# Side-chain changes in a minibinder against a putative pre-16S rRNA nuclease

The target is a bacterial putative pre-16S rRNA nuclease.

Target sequence: MPSPNKNMAQIKQKNQQEENTPGTFLGVDFGKSKIGLAIADEETKIAFSFDTLKNDGEFWKNIKEICKCEGVRMIIVGTPSYDINRDGAEAAGKFAEKMEKETGIGVELEDEMFTTKMAQAGLRERGSKNVSAIDDSAAARIILQSWLDRLG

Starting binder: PPVPLAEIIEFLQAAIEAGLTEAEMMAAWRRRYPDDPARLFELLFRRLRRIYNYHRRKAGLPPLN

In silico complex, binder last:
Amino acid sequence: MPSPNKNMAQIKQKNQQEENTPGTFLGVDFGKSKIGLAIADEETKIAFSFDTLKNDGEFWKNIKEICKCEGVRMIIVGTPSYDINRDGAEAAGKFAEKMEKETGIGVELEDEMFTTKMAQAGLRERGSKNVSAIDDSAAARIILQSWLDRLG
Amino acid sequence: PPVPLAEIIEFLQAAIEAGLTEAEMMAAWRRRYPDDPARLFELLFRRLRRIYNYHRRKAGLPPLN
Repeated sequence: MPSPNKNMAQIKQKNQQEENTPGTFLGVDFGKSKIGLAIADEETKIAFSFDTLKNDGEFWKNIKEICKCEGVRMIIVGTPSYDINRDGAEAAGKFAEKMEKETGIGVELEDEMFTTKMAQAGLRERGSKNVSAIDDSAAARIILQSWLDRLG
Repeated sequence: PPVPLAEIIEFLQAAIEAGLTEAEMMAAWRRRYPDDPARLFELLFRRLRRIYNYHRRKAGLPPLN
């Protein structure tokens, strides 16, 4: 999954019979105890914090149900840069493989290096009184928004 | 000048919390920002309302309009 252009082609191929139906994308911030979720629609390309789930034995049941109910077509999992944090990047890659297996939905990795400016902007926007429950998923929102910004 | 996204989101969240229907939200938005494209705000309102209702279902509450 190395190229944004390749990912756009995969999205179009997977949903060719539903070309008039907008896609929904899920952003994921993988962690040891909690997993942050964000959601966006292809037509708007604007990411929102969605939920934070426990990383426990119920996670895979819950994520499958969310993906089904929301009509998720692509999942974007954040990863540290391999050159900066190899172990973290390998863990994110293994998580992404399991996510695809469990959900049947295509998964892409989004390098955290692309998100540095977005993280700073998101922090300043939170100073303008965003809903605090949504803030628990702020990293996932930043990951998803970074990926969306590179599609255009 | 374009309306900042943060201002748009604050407006939409307030409309949801006040219980406005989509039609009421769009009418209020058009009065304040008459040149704004309606399609984007309809889609953003619907997405935000789905998020609110997802959390309301988890809490055992009825959905908003």

All structures and shifts in binding described here are predictions, not measurements.

1. L43R is flagged as making little difference to predicted affinity. On the binder's third helix, L43 rests against target loop residues E43 and T44. Arginine gives up T44 and forms a salt bridge with E43, while binder R39 loses its own bridge to that glutamate. One charge pair may simply replace another. The starting binder remains the current lead.

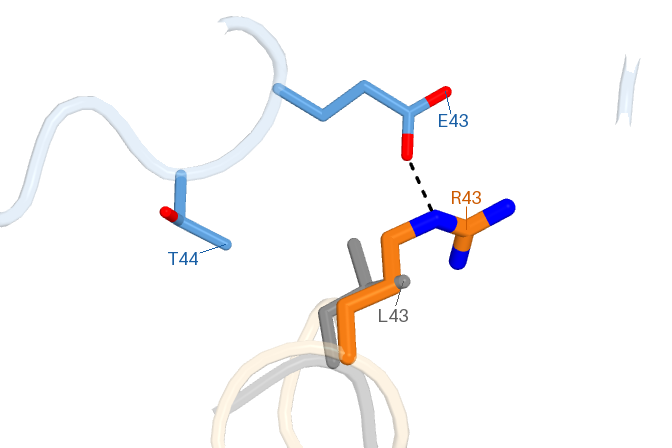
L43R beside target E43 and T44, with the old side chain in gray, the new one in orange and target residues in blue. These views use one predicted model apiece and draw its polar contacts as dashes; a bond that most other predictions lack is treated as absent in the text.

2. In the L48K/I51S design, the binder's predicted hold is far weaker. In the current lead, both of these third-helix residues touch target F48, and I51 also meets target I39 and F50. The variant cannot be placed reliably, so its contacts are unknown. A charge and a small hydroxyl are plausibly poor partners for these hydrophobic strand residues.

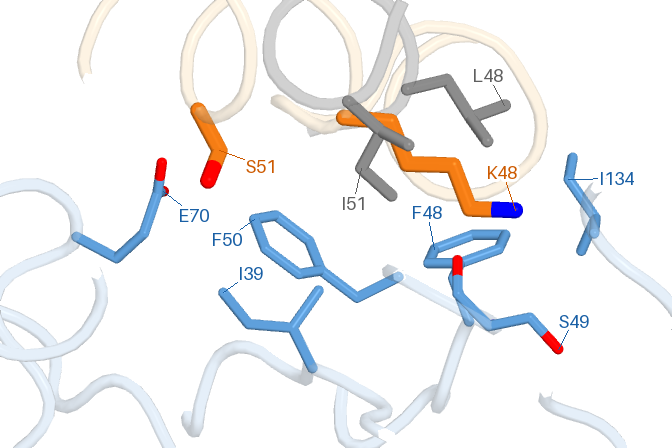
L48K/I51S laid onto the earlier design's pose, near target I39, F48 and F50.

3. I9L/L48K is a predicted step back from the current lead. The binder shifts, and position 9 on its first helix moves from target F48 to E43 and T44, although K48 still lies against target F48. Binder L12 replaces L5 on target I46, and binder L40 and L44 lose target T44. Either change could be disturbing the hydrophobic fit, and neither is kept.

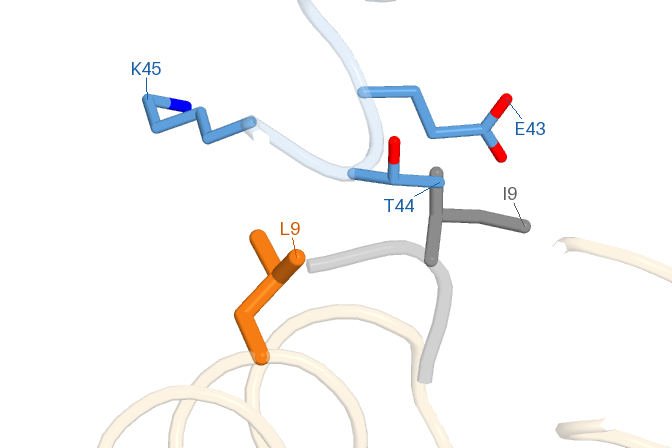
I9L near target E43, T44 and K45, with the old binder laid onto the new pose.

4. L43N/L48F registers a predicted gain in affinity. The small, polar N43 keeps target T44 but leaves E43, while the binder's new phenylalanine touches target F48 and extends to V131. Binder R39 loses its salt bridge, and binder I51 loses target F48. The wider aromatic reach or a polar residue beside the loop could help, but their effects cannot be separated. This design becomes the current lead.

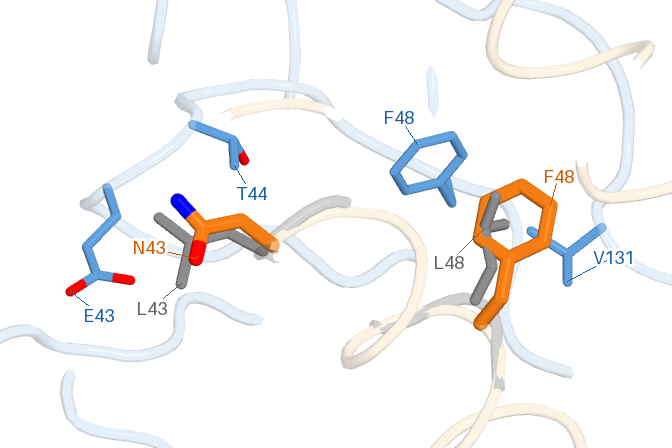
L43N/L48F with target E43, T44, F48 and V131.

5. With L5V/R47I, the modelled grip on the target weakens. Valine preserves the first helix's contact with target I46. On the third helix, R47 lies across target I39 and F48 and forms salt bridges with D41 and E70. Isoleucine keeps the packing but cannot pair with either acid, which is the likelier cost, even though binder R50 finds new hydrogen bonds. Both changes are dropped.

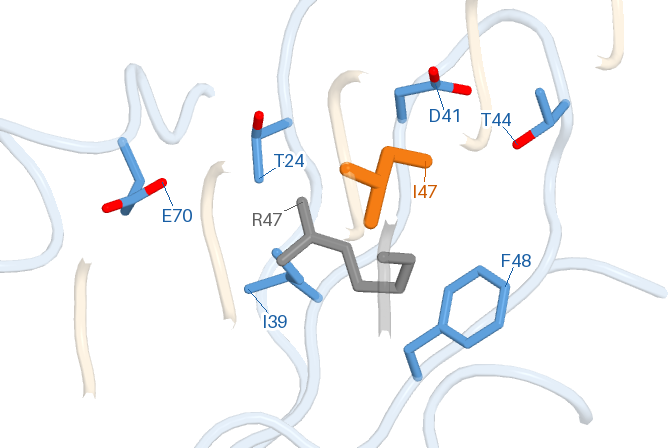
R47I among target I39, D41, F48 and E70.

6. F48Y/I51L falls behind the current lead in predicted binding. The binder's tyrosine still meets target F48 but no longer reaches V131, and leucine at 51 keeps target F50 while losing I39. Both changes look conservative, yet an added hydroxyl or a relocated branch may be enough to loosen close packing. Neither is carried forward.

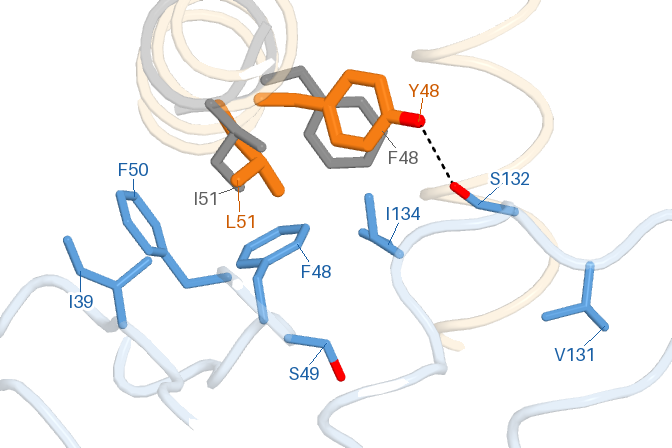
F48Y/I51L with target I39, F48, F50 and V131.

7. K58F is flagged for a large loss of predicted affinity. K58, toward the end of the third helix, forms a salt bridge with target strand residue D51. Phenylalanine has no charge to offer that carboxylate, and no dependable binding pose emerges. As this is the only change, the charge pair appears important, and the lysine stays.

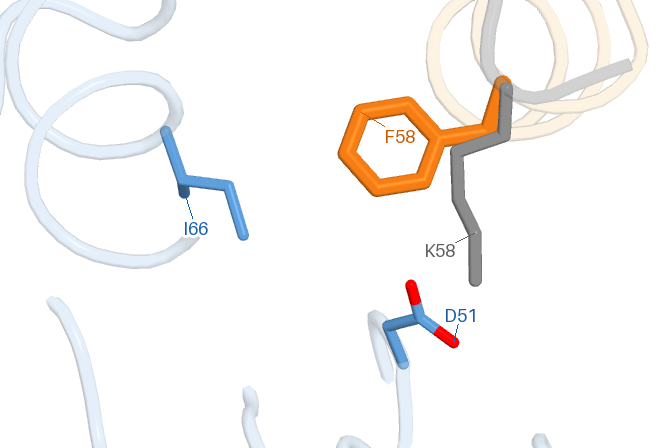
K58F with target D51 and I66.

8. In the M25A/F48L design, the computed hold is stronger. Position 25, on the second helix, has no lasting target contact as either residue. Returning binder position 48 to leucine gives up target V131 but keeps target F48, which binder I51 now touches again, and binder N43 gains a hydrogen bond to target E43. Smaller side chains may let the helices settle better, though neither change can take sole credit. This is the new current lead.

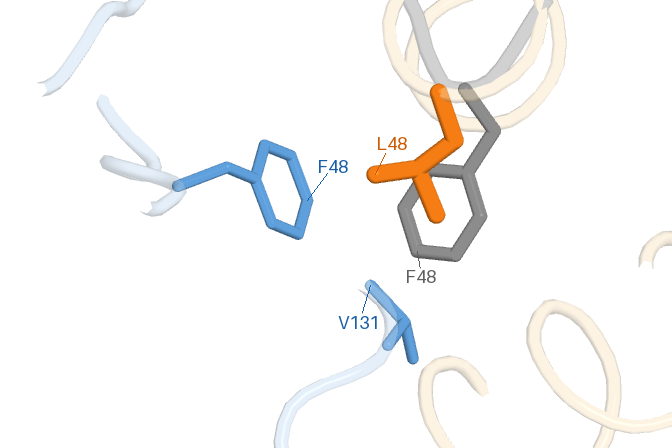
The binder's F48L change beside target F48 and V131.

9. R47V/L48V is a computed regression from the current lead. V47 touches target D41 and F48 but loses I39 and the salt bridges to D41 and E70. V48 retains target F48 and adds V131. As in design 5, new hydrogen bonds from binder R50 seem unable to make up for the missing arginine. The pair is set aside.

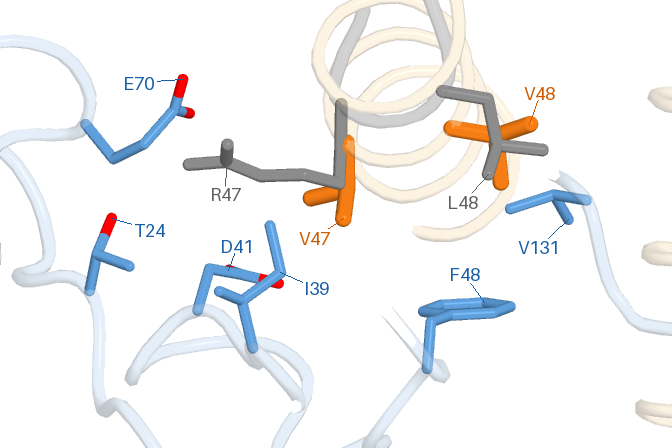
R47V/L48V with target I39, D41, F48, E70 and V131.

10. Q13L/L40F comes out about even in predicted affinity. Position 13, on the first helix, makes no consistent target contact before or after. On the third helix, L40 touches target T44, and phenylalanine adds E43 as the binder shifts. This loop seems to accommodate a larger side chain without rewarding it, so the current lead stands.

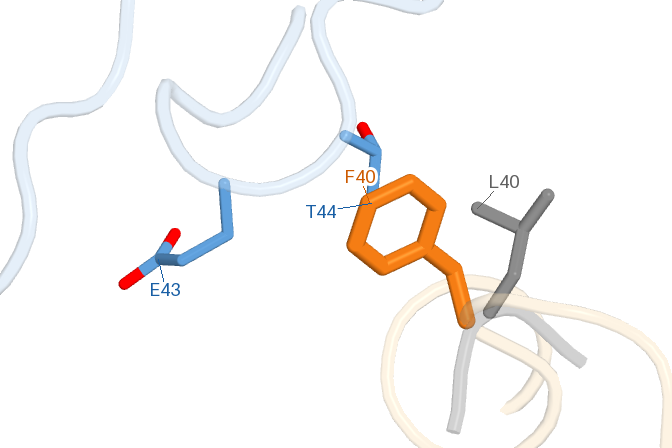
L40F beside target E43 and T44.

11. With A6H/R50N, the binder is expected to hold less tightly. Neither residue at first-helix position 6 engages the target steadily. R50, on the third helix, forms a salt bridge with target helix residue E70 and a hydrogen bond to the backbone of C69. The shorter, neutral asparagine manages only a hydrogen bond to E70. Lost charge and reach probably explain the decline, and neither change is kept.

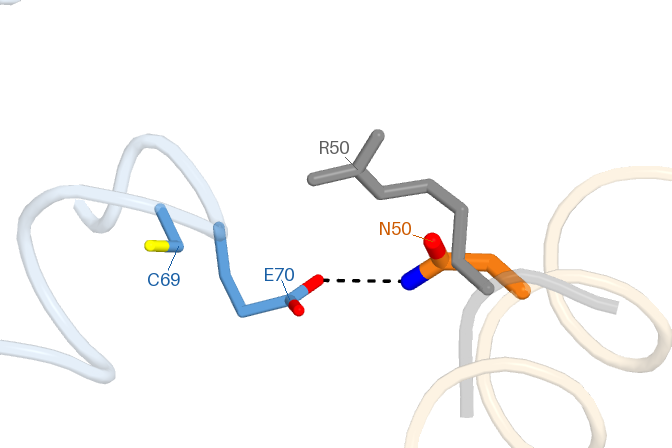
R50N with target C69 and E70.

12. R47Y falls far below the current lead in predicted binding. Tyrosine packs against target T24, I39, A40 and D41, with hydrogen bonds to T24 and the backbone of A40 and D41. However, arginine's contact with target F48 and its salt bridges to D41 and E70 are gone. New contacts apparently cannot replace a positive charge between these acids, so R47 stays.

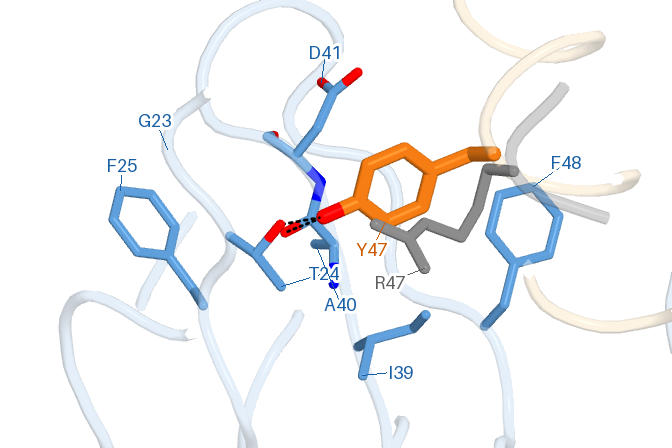
R47Y among target T24, I39, A40, D41 and F48.

13. R50E/H55K registers a steep drop in predicted affinity. Glutamate puts a negative charge close to target E70, turning an attraction into a likely repulsion. Further along the third helix, H55 hydrogen-bonds to the backbone of target F50 and rests on D51, whereas lysine only grazes F50. The binder also shifts. Both changes may contribute, and both are discarded.

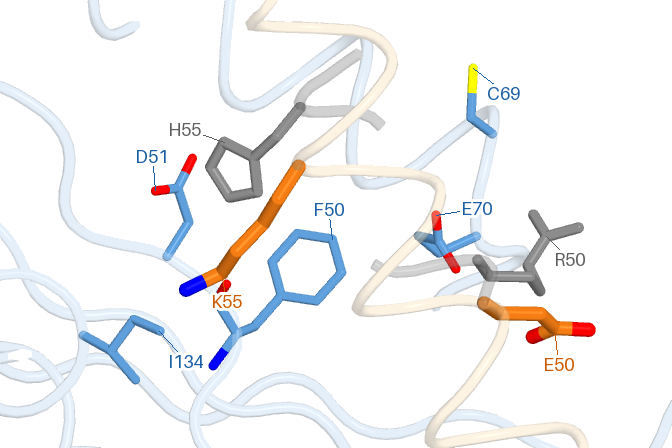
R50E/H55K with target F50, D51, C69 and E70.

14. With Q13L alone, the modelled hold is essentially unchanged. Glutamine has no stable partner on the target, while leucine here reaches V131. Elsewhere, binder N43 loses its hydrogen bond to target E43. These effects may cancel, or both may be minor. The current lead keeps Q13.

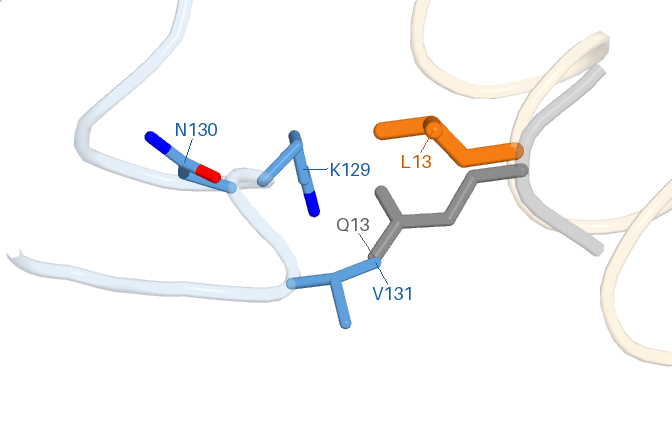
Q13L near target K129, N130 and V131.

15. L12A is a predicted improvement on the current lead. This first-helix position has no persistent target contact as leucine or alanine, and the only contact gained is between binder N43 and target T44. That does little to explain the result, although a smaller residue might adjust how the binder's helices sit together. The design becomes the current lead.

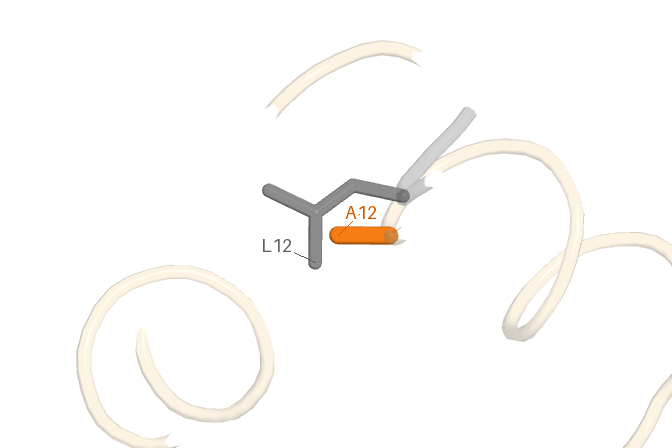
L12A, with no target residue close enough to be drawn.

16. L5A/Y54A is flagged for a large predicted loss of affinity. Binder L5 covers target I46, while Y54, on the third helix, lies against target F50, D51 and I66 and hydrogen-bonds to D51. Alanine removes most of each side chain, and the variant has no trustworthy pose. Lost packing is a likely cause, though the share of each change is unknown. Neither is kept.

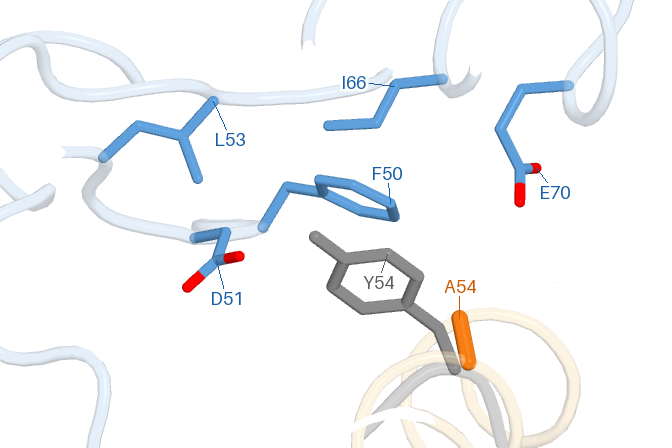
Y54A laid onto the earlier design's pose, near target F50, D51 and I66.

17. In the Q13Y/Y54N design, the predicted grip is much weaker. Y13 reaches target F48 and R126, and binder E10 gains a salt bridge with R126, while binder I9 loses target F48. N54 only brushes target F50 and D51, without tyrosine's hydrogen bond or its contact with I66. The first helix's new contacts seem not to offset the missing ring, and the current lead stands.

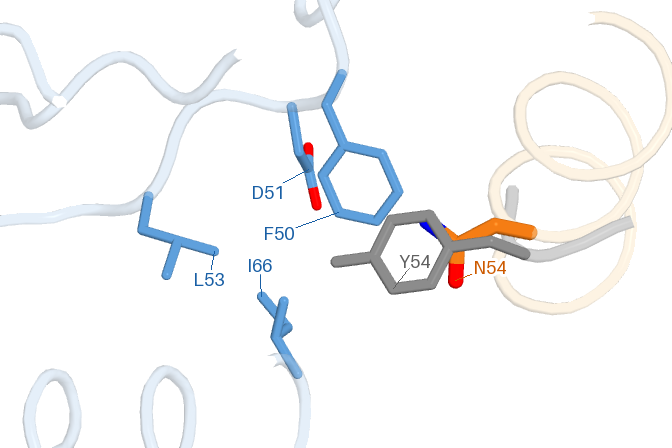
Y54N with target F50, D51, L53 and I66.

18. Y54H is a step down from the current lead in computed binding. Like tyrosine, histidine touches target F50, D51 and I66 and hydrogen-bonds to D51, so the contacts alone do not explain the loss. Its smaller, more polar ring may cover this patch less well. Y54 is retained.

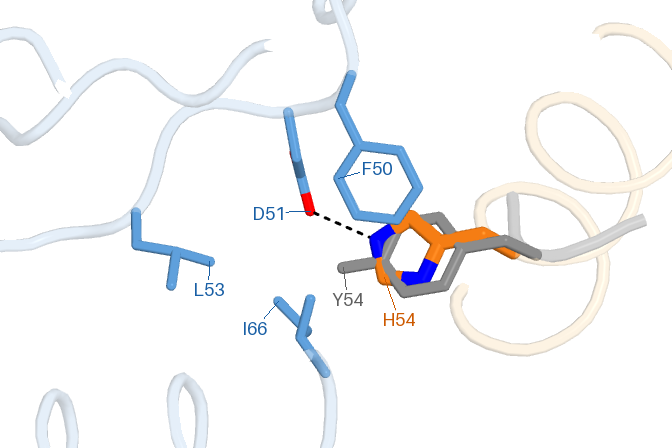
Y54H with target F50, D51, L53 and I66.

The best overall is design 15, which is predicted to bind far better than the starting binder and has a confidently modelled interface. It carries L12A/M25A/L43N, position 48 having returned to leucine.

Final binder: PPVPLAEIIEFAQAAIEAGLTEAEAMAAWRRRYPDDPARLFENLFRRLRRIYNYHRRKAGLPPLN

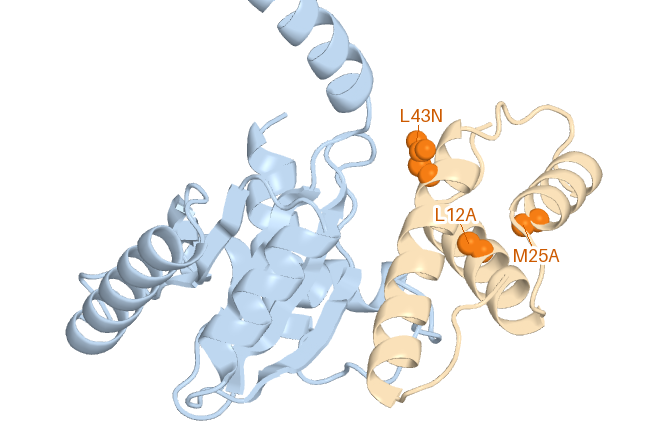
The whole final complex, with the target in pale blue, the binder in pale orange and the L12A/M25A/L43N side chains as orange spheres.

Against this target, the predictions favor a binder whose third helix lays hydrophobic side chains across the strands. Binder L44, L48 and I51, joined by I9 from the first helix, gather around target F48, with I51 also reaching I39 and F50. Binder L5 and L40 cover target loop residues I46 and T44. Position 54 does best as tyrosine, which offers a broad ring to target F50 and I66 and a hydrogen bond to D51.

Around that core, they favor positive charges facing the target's acids: binder R47 with D41 and E70, R50 with E70, and K58 with D51. Binder H55 adds a hydrogen bond to the target backbone. Away from the interface, alanine is preferred to leucine at binder position 12, while A25 and N43 are supported only as parts of paired changes.

The predictions argue against removing the positive charges at binder positions 47, 50 and 58 or shrinking Y54, and designs carrying lysine at 48 also fare poorly. Extra contacts from positions 13 and 40 bring no evident benefit, so preserving the hydrophobic core and its flanking salt bridges comes first.